Q: The starting design is a nanobody against a bacterial acylphosphatase.

Target sequence: MATHLHITGIVQGVGYRASFDAEARRLNLSGWVRNRRDGSVEALVDGPAEAIENIIAWSRRGPSLARVTDVHVSVVDSPPPHPGRFEVLPTA

Starting nanobody: EVQLLESGGGEVQPGGSLRLSCAASGFDFDLFDMSWYRQAPGKQREWVSTIDWKGKIKYAESVKGRFTISRDNAKNTLYLQMSSLRAEDTAVYYCAKIPGITVPSGETAEFIYWGQGTLVTVKP

How does it sit?

A: The structures here are modeled, so every effect on binding is a prediction, not a measurement. Numbering runs sequentially along each chain.

In the binder's CDR1, D28 and D30 form salt bridges with target R61, and D33 with target R60. Binder L31 rests against target A57, R60 and R61, and F32 against target E53 and A57. In CDR2, W53 lies on target R60 and D70. CDR3 hydrogen-bonds through its backbone to target E53 and touches target M1, A49, I52 and V75.

Q: Trial 1 is P99->L + G100->P + I101->V in CDR3. P99 grazes target E53, the other two hydrogen-bond to it, and I101 also touches target A49 and I52. What happens?

A: The predicted effect is positive, and this becomes the parent sequence. L99 packs against target E53 and I56, V101 moves to target V73 and S74, and P100 makes little contact. Binder K97 gains a salt bridge to target E53, binder W53 reaches target V68, and binder T102 pairs backbone to backbone with target V73. The loop seems to settle along a target strand, giving up target M1 and A49, though no single swap can be credited.

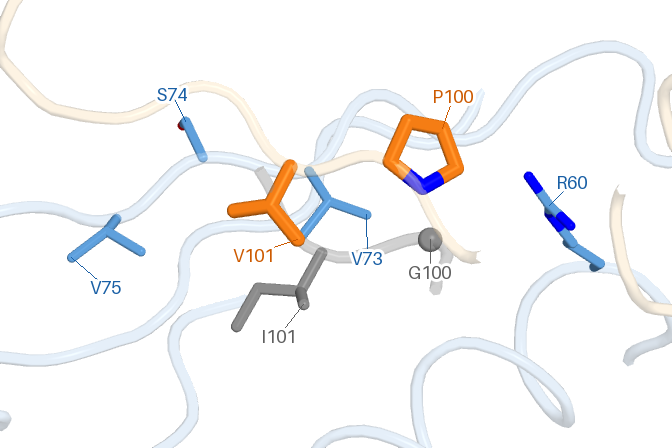
I101->V and G100->P near target V73 and S74, with the old binder laid onto the new pose; old side chains are gray, new ones orange and target residues blue. Here and below, any dashes link polar atoms that lie close in one sampled model; only those that persist from model to model count as bonds in the text.

Q: Trial 2 is D28->Y + L31->F + K97->I + P104->L. D28 and K97 pair with target R61 and E53, L31 sits on the target helix, and P104 touches target V75. How does it fare?

A: It is predicted to bind far worse, with no reliable pose. Removing two salt bridges while enlarging a packed side chain may be too disruptive.

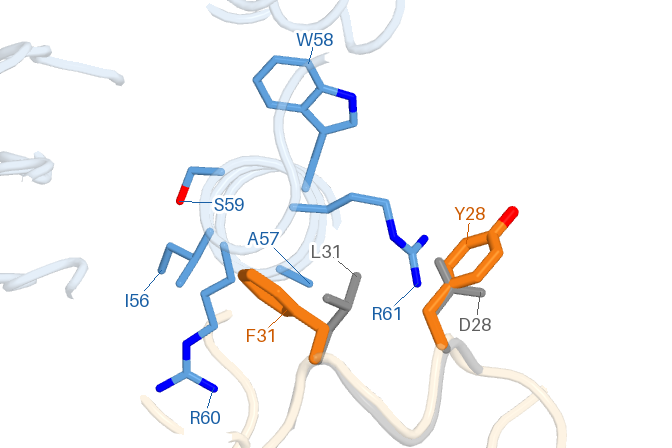
L31->F and D28->Y laid onto the parent pose, near target A57, R60 and R61.

Q: Trial 3 is D33->P + W53->D + P100->G + V101->I. D33 and W53 contact target R60, while P100 skims target V73 and V101 packs against it. The result?

A: These swaps are predicted to impair binding severely, and no dependable pose emerges. Aspartate lacks tryptophan's broad packing surface, and moving prolines into and out of loops could reshape them.

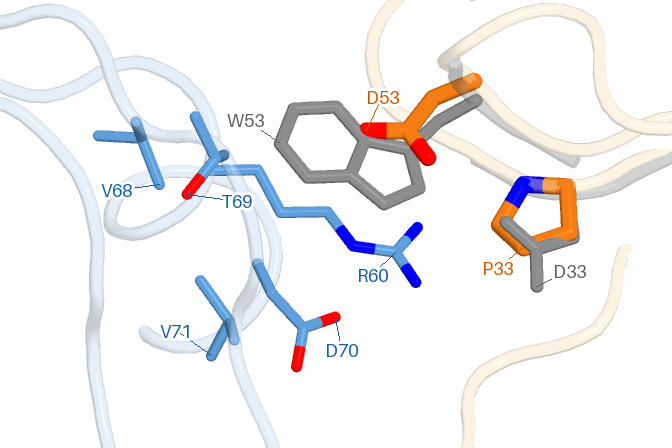
W53->D and D33->P laid onto the parent pose, near target R60, V68 and D70.

Q: What about trial 4, F32->L + D33->S + F111->W? F32 covers target E53 and A57, D33 pairs with target R60, and F111 in CDR3 touches target I52.

A: The predicted effect is strongly negative. W111 reaches target I52 and E53, but L32 and S33 only brush the helix, and binder L31, W53 and L99 each lose some packing. The smaller CDR1 side chains probably loosen the fit.

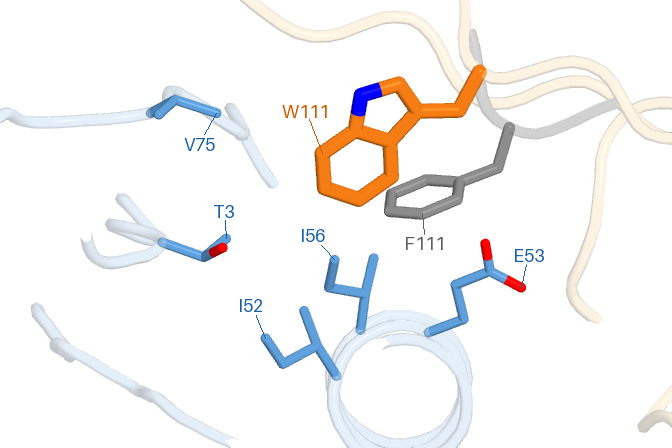
F111->W beside target I52, E53 and I56.

Q: Trial 5 is D33->I + K54->V + T102->I. D33 pairs with target R60, and K54 in CDR2 hydrogen-bonds to target V68's backbone. T102 hydrogen-bonds to target H72, touches S74 and pairs with the backbone of V73 and V75. What follows?

A: Predicted binding is far worse, and the pose is uncertain. All three swaps replace polar groups with hydrocarbon, which likely costs side-chain bonds.

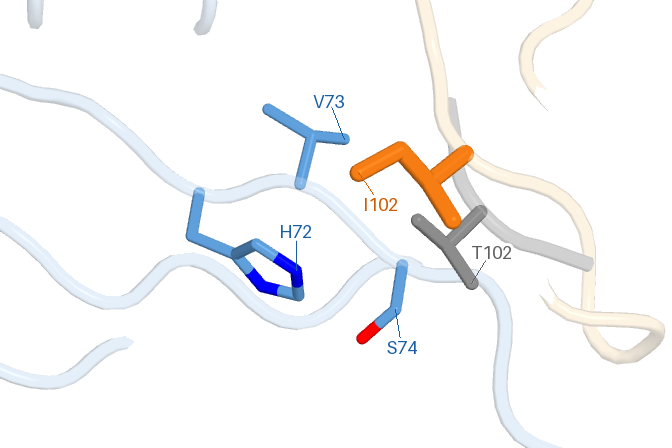
T102->I beside target H72, V73 and S74.

Q: Trial 6 is D28->T + W53->D + K54->R + P100->G. D28 pairs with target R61, W53 and K54 meet target V68, and P100 grazes target R60 and V73. Does it help?

A: It is predicted to impair binding greatly, leaving no clear placement. Losing both a salt bridge and the aromatic ring is a plausible cause.

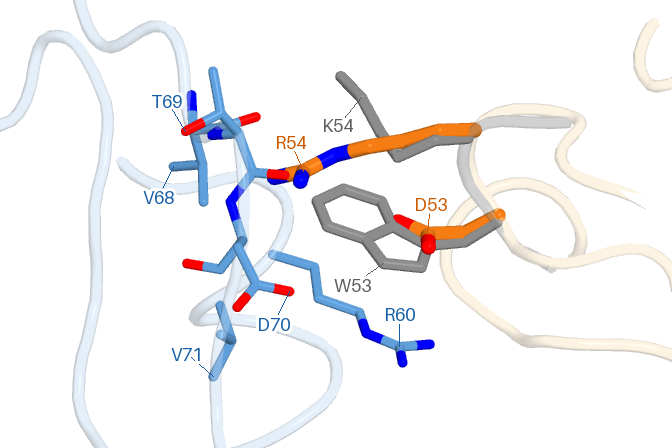
W53->D and K54->R laid onto the parent pose, near target R60, V68 and D70.

Q: And trial 7, D30->Y + F32->T + I98->Q + F111->Y? D30 pairs with target R61, F32 covers target E53 and A57, and F111 touches target I52. I98 has no steady partner.

A: This variant is predicted to bind much worse. Y30 and T32 hardly reach the helix, Q98 stays unengaged, and Y111 meets target A49. Binder L99 loses target I56, and binder T102 loses its backbone bond to target V73. Weaker CDR1 anchoring may unsettle CDR3 too.

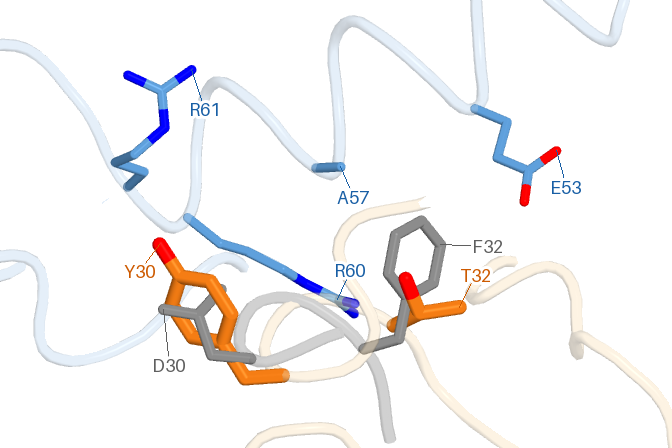
F32->T and D30->Y beside target E53, A57, R60 and R61.

Q: Trial 8 is L99->N + P100->G + V101->I. L99 lies against target E53 and I56, P100 makes glancing contact, and V101 lies against target V73 and S74. What is predicted?

A: A large negative effect, without a trustworthy pose. Two swaps restore starting residues and the third puts an amide where leucine meets a nonpolar side chain, probably undoing the trial 1 arrangement.

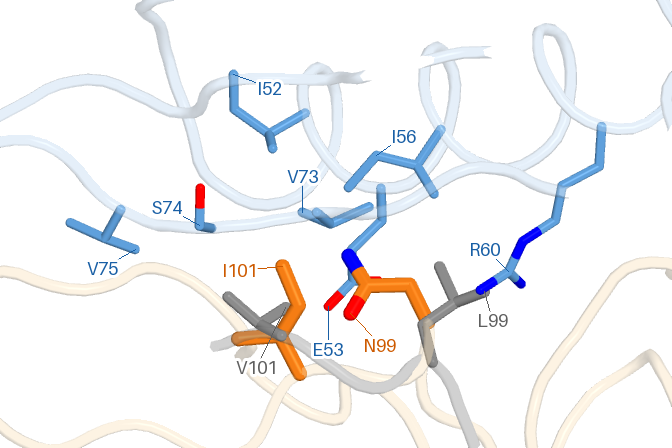
L99->N and V101->I near target E53, I56, V73 and S74.

Q: Trial 9 is D28->Q + W53->D + K54->W + K97->N. D28 and K97 bridge to target R61 and E53, and the CDR2 pair contacts target V68. How does it compare?

A: It is predicted to bind far worse and cannot be placed reliably. Both bridging charges disappear, and a tryptophan at 54 apparently cannot offset the combined losses.

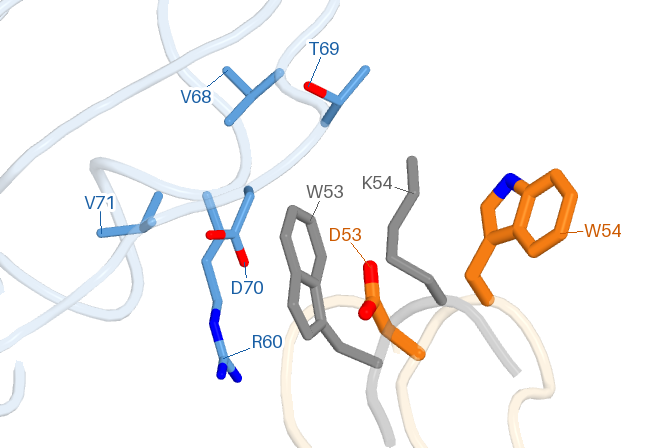
W53->D and K54->W laid onto the parent pose, near target R60, V68 and D70.

Q: Trial 10 is W53->R + V101->Y + T102->L. W53 rests on target R60 and V68, and the others follow the target strand around V73. What happens?

A: The predicted effect is sharply negative, with no settled pose. Arginine could repel target R60, and bulkier CDR3 residues may disturb the strand pairing.

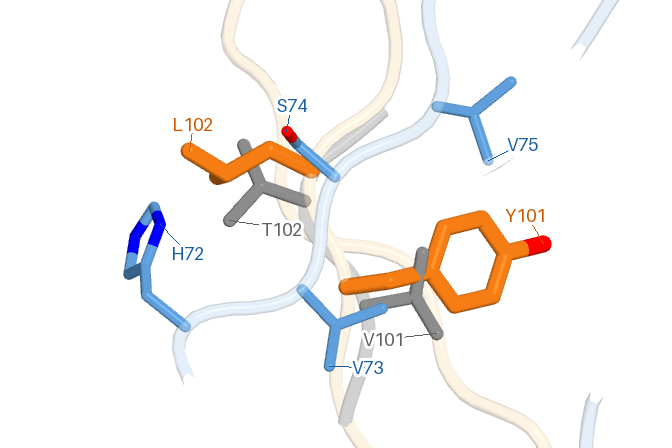
T102->L and V101->Y along target H72 through V75.

Q: Trial 11 is W53->Y + K54->S + T102->Y. The first two contact target V68, and T102 bonds to target H72, V73 and V75. The outcome?

A: The combination is predicted to impair binding heavily, and its placement is unresolved. Position 53 stays aromatic, but shortening K54 or putting a large ring at 102 may spoil the fit.

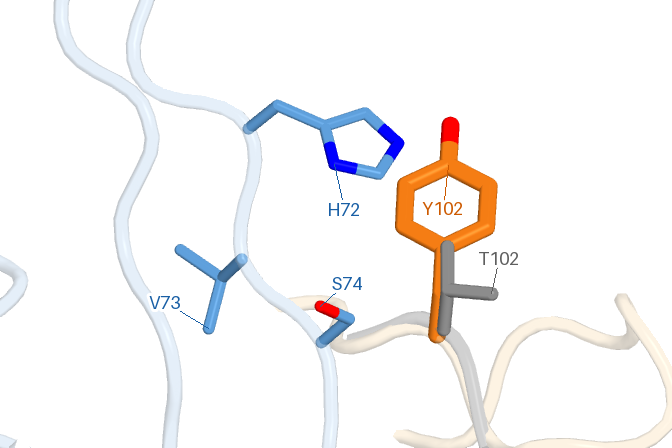
T102->Y beside target H72, V73 and S74.

Q: Trial 12 is P100->V + T102->Q + V103->I. P100 and V103 lightly touch target V73 and V75 respectively, flanking T102's bonds to that strand. How does it do?

A: It is predicted to bind worse. Q102 keeps the bonds to target H72, V73 and V75, suggesting that another polar residue can fit. V100 and I103 remain marginal, while binder L31, L99 and V101 each lose some packing, which may explain the decline.

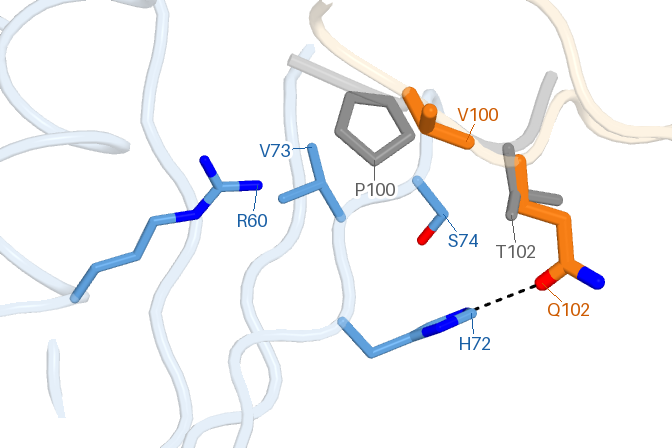
T102->Q and P100->V near target R60, H72, V73 and S74.

Q: What of trial 13, D30->K + W53->E + K54->L? D30 pairs with target R61, W53 lies on target R60 and V68, and K54 bonds to that valine's backbone.

A: Much worse binding is predicted, with no credible pose. Lysine at 30 would face the positive target R61, and CDR2 probably loses its hold as well.

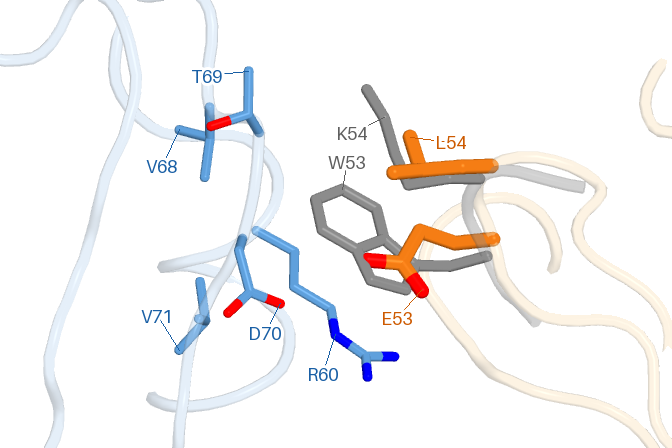
W53->E and K54->L laid onto the parent pose, near target R60, V68 and D70.

Q: Trial 14 is L31->D + W53->Q + K54->F + P100->L. L31 and W53 pack around target R60, P100 grazes it, and K54 bonds to target V68. What changes?

A: The predicted effect is strongly negative, and the pose is undetermined. Polar replacements at 31 and 53 likely sacrifice packing, since even an arginine-rich patch offers nonpolar surface along its side chains.

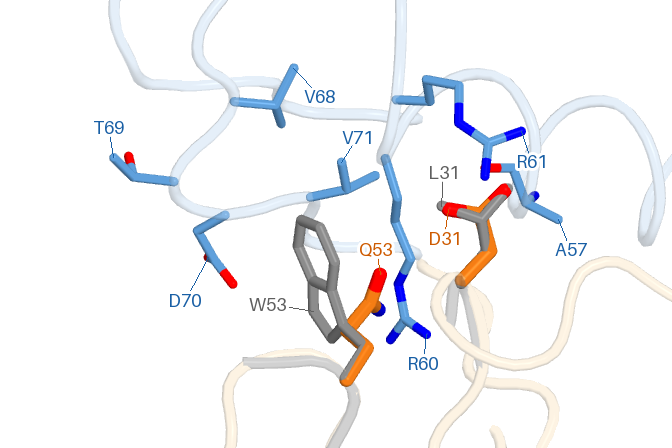
L31->D and W53->Q laid onto the parent pose, near target A57, R60, R61 and V68.

Q: Trial 15 is F29->V + K58->T + A109->T + F111->Y, spanning all three CDRs. Only F111 has a steady contact, with target I52. Does it matter?

A: It is predicted to improve binding and becomes the parent sequence. None of the new residues steadily touches the target. Binder W53 shifts from target V68 to D70, binder K54 gains a salt bridge to target D70, and binder D33 loses its bridge to target R60. The benefit may come indirectly through loop positioning, but the contacts do not reveal which swap is responsible.

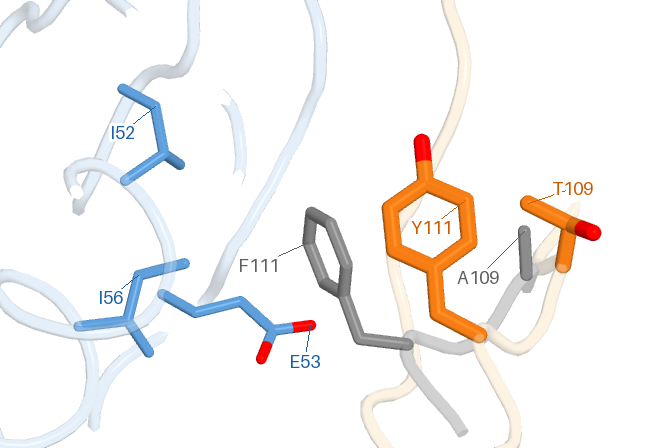
F111->Y and A109->T with target I52, E53 and I56.

Q: Trial 16 is F32->G + T102->V + P104->A. F32 now rests on target A57, T102 bonds to target H72 and the strand backbone, and P104 touches target V75 and D77. The result?

A: It is predicted to bind far worse, with no convincing pose. Valine resembles threonine in shape but lacks its hydroxyl, and the other swaps remove packing surface and rigidity. Any of these could contribute.

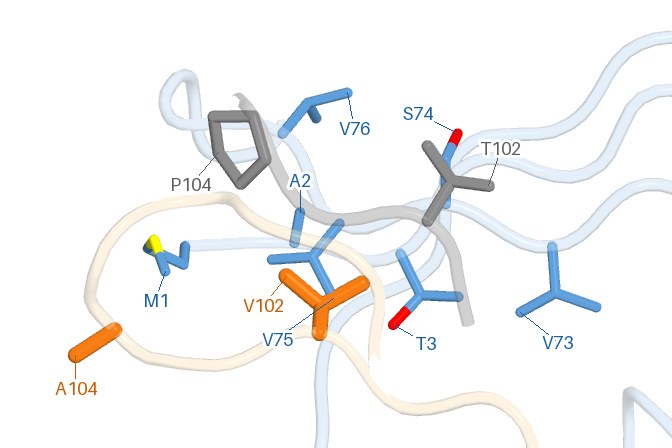
T102->V and P104->A laid onto the parent pose, near target V73, S74 and V75.

Q: Trial 17 is K54->R + L99->N + P100->G + T108->E. K54 pairs with target D70, L99 meets target I56, P100 skims target V73, and T108 has no stable contact. How does it fare?

A: The swaps are predicted to impair binding greatly, and no firm pose results. As in trial 8, a polar 99 beside a flexible 100 may destabilize CDR3's fit.

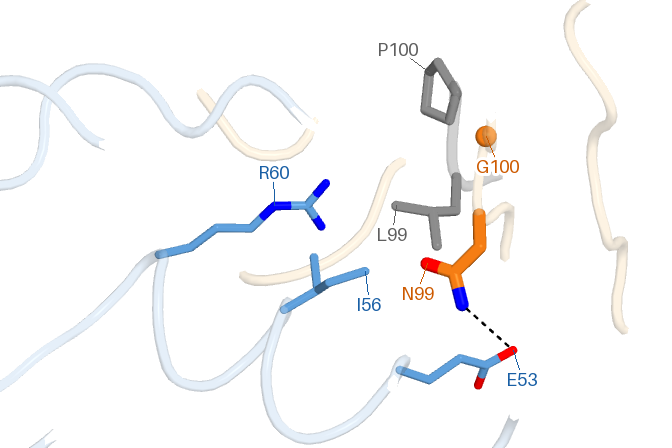
L99->N and P100->G near target E53, I56 and R60.

Q: Which design is best overall?

A: The trial 15 design, which carries P99->L + G100->P + I101->V and F29->V + K58->T + A109->T + F111->Y. It has a confidently modeled interface and is predicted to bind far better than the start.

Final sequence: EVQLLESGGGEVQPGGSLRLSCAASGFDVDLFDMSWYRQAPGKQREWVSTIDWKGKITYAESVKGRFTISRDNAKNTLYLQMSSLRAEDTAVYYCAKILPVTVPSGETTEYIYWGQGTLVTVKP

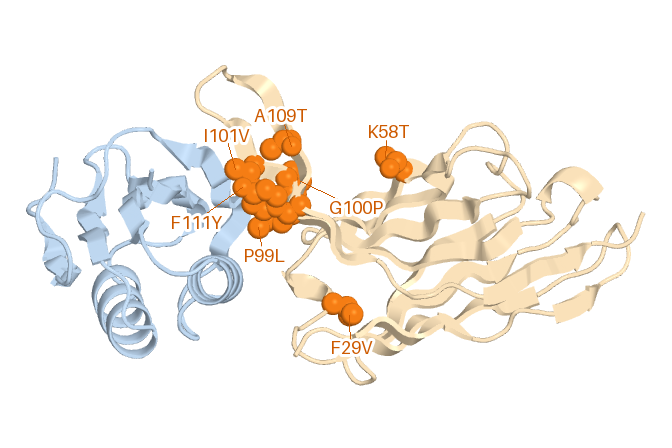
The final complex, with the target pale blue, the binder pale orange and side chains that differ from the start as orange spheres.

Q: What does this target want from a binder?

A: Along the target helix, the predictions favor complementary charges around nonpolar packing: acidic binder residues at 28 and 30 for target R61, lysine at 97 for target E53, binder L31 and F32 over target A57, and binder L99 on target I56.

Along the strand, they favor tryptophan at binder 53 spanning target R60 and D70, with lysine at 54 for that aspartate. In CDR3, they favor proline at 100, compact valine at 101, small polar threonine at 102 bonding to target H72 and the backbone of V73 and V75, and proline at 104 against target V75 and D77.

They disfavor combinations that remove the bridging charges, shrink binder F32, replace binder W53, make 99 polar and 100 flexible, or put hydrophobic or aromatic residues at 102. Because every trial combines swaps, each single-position preference remains an inference.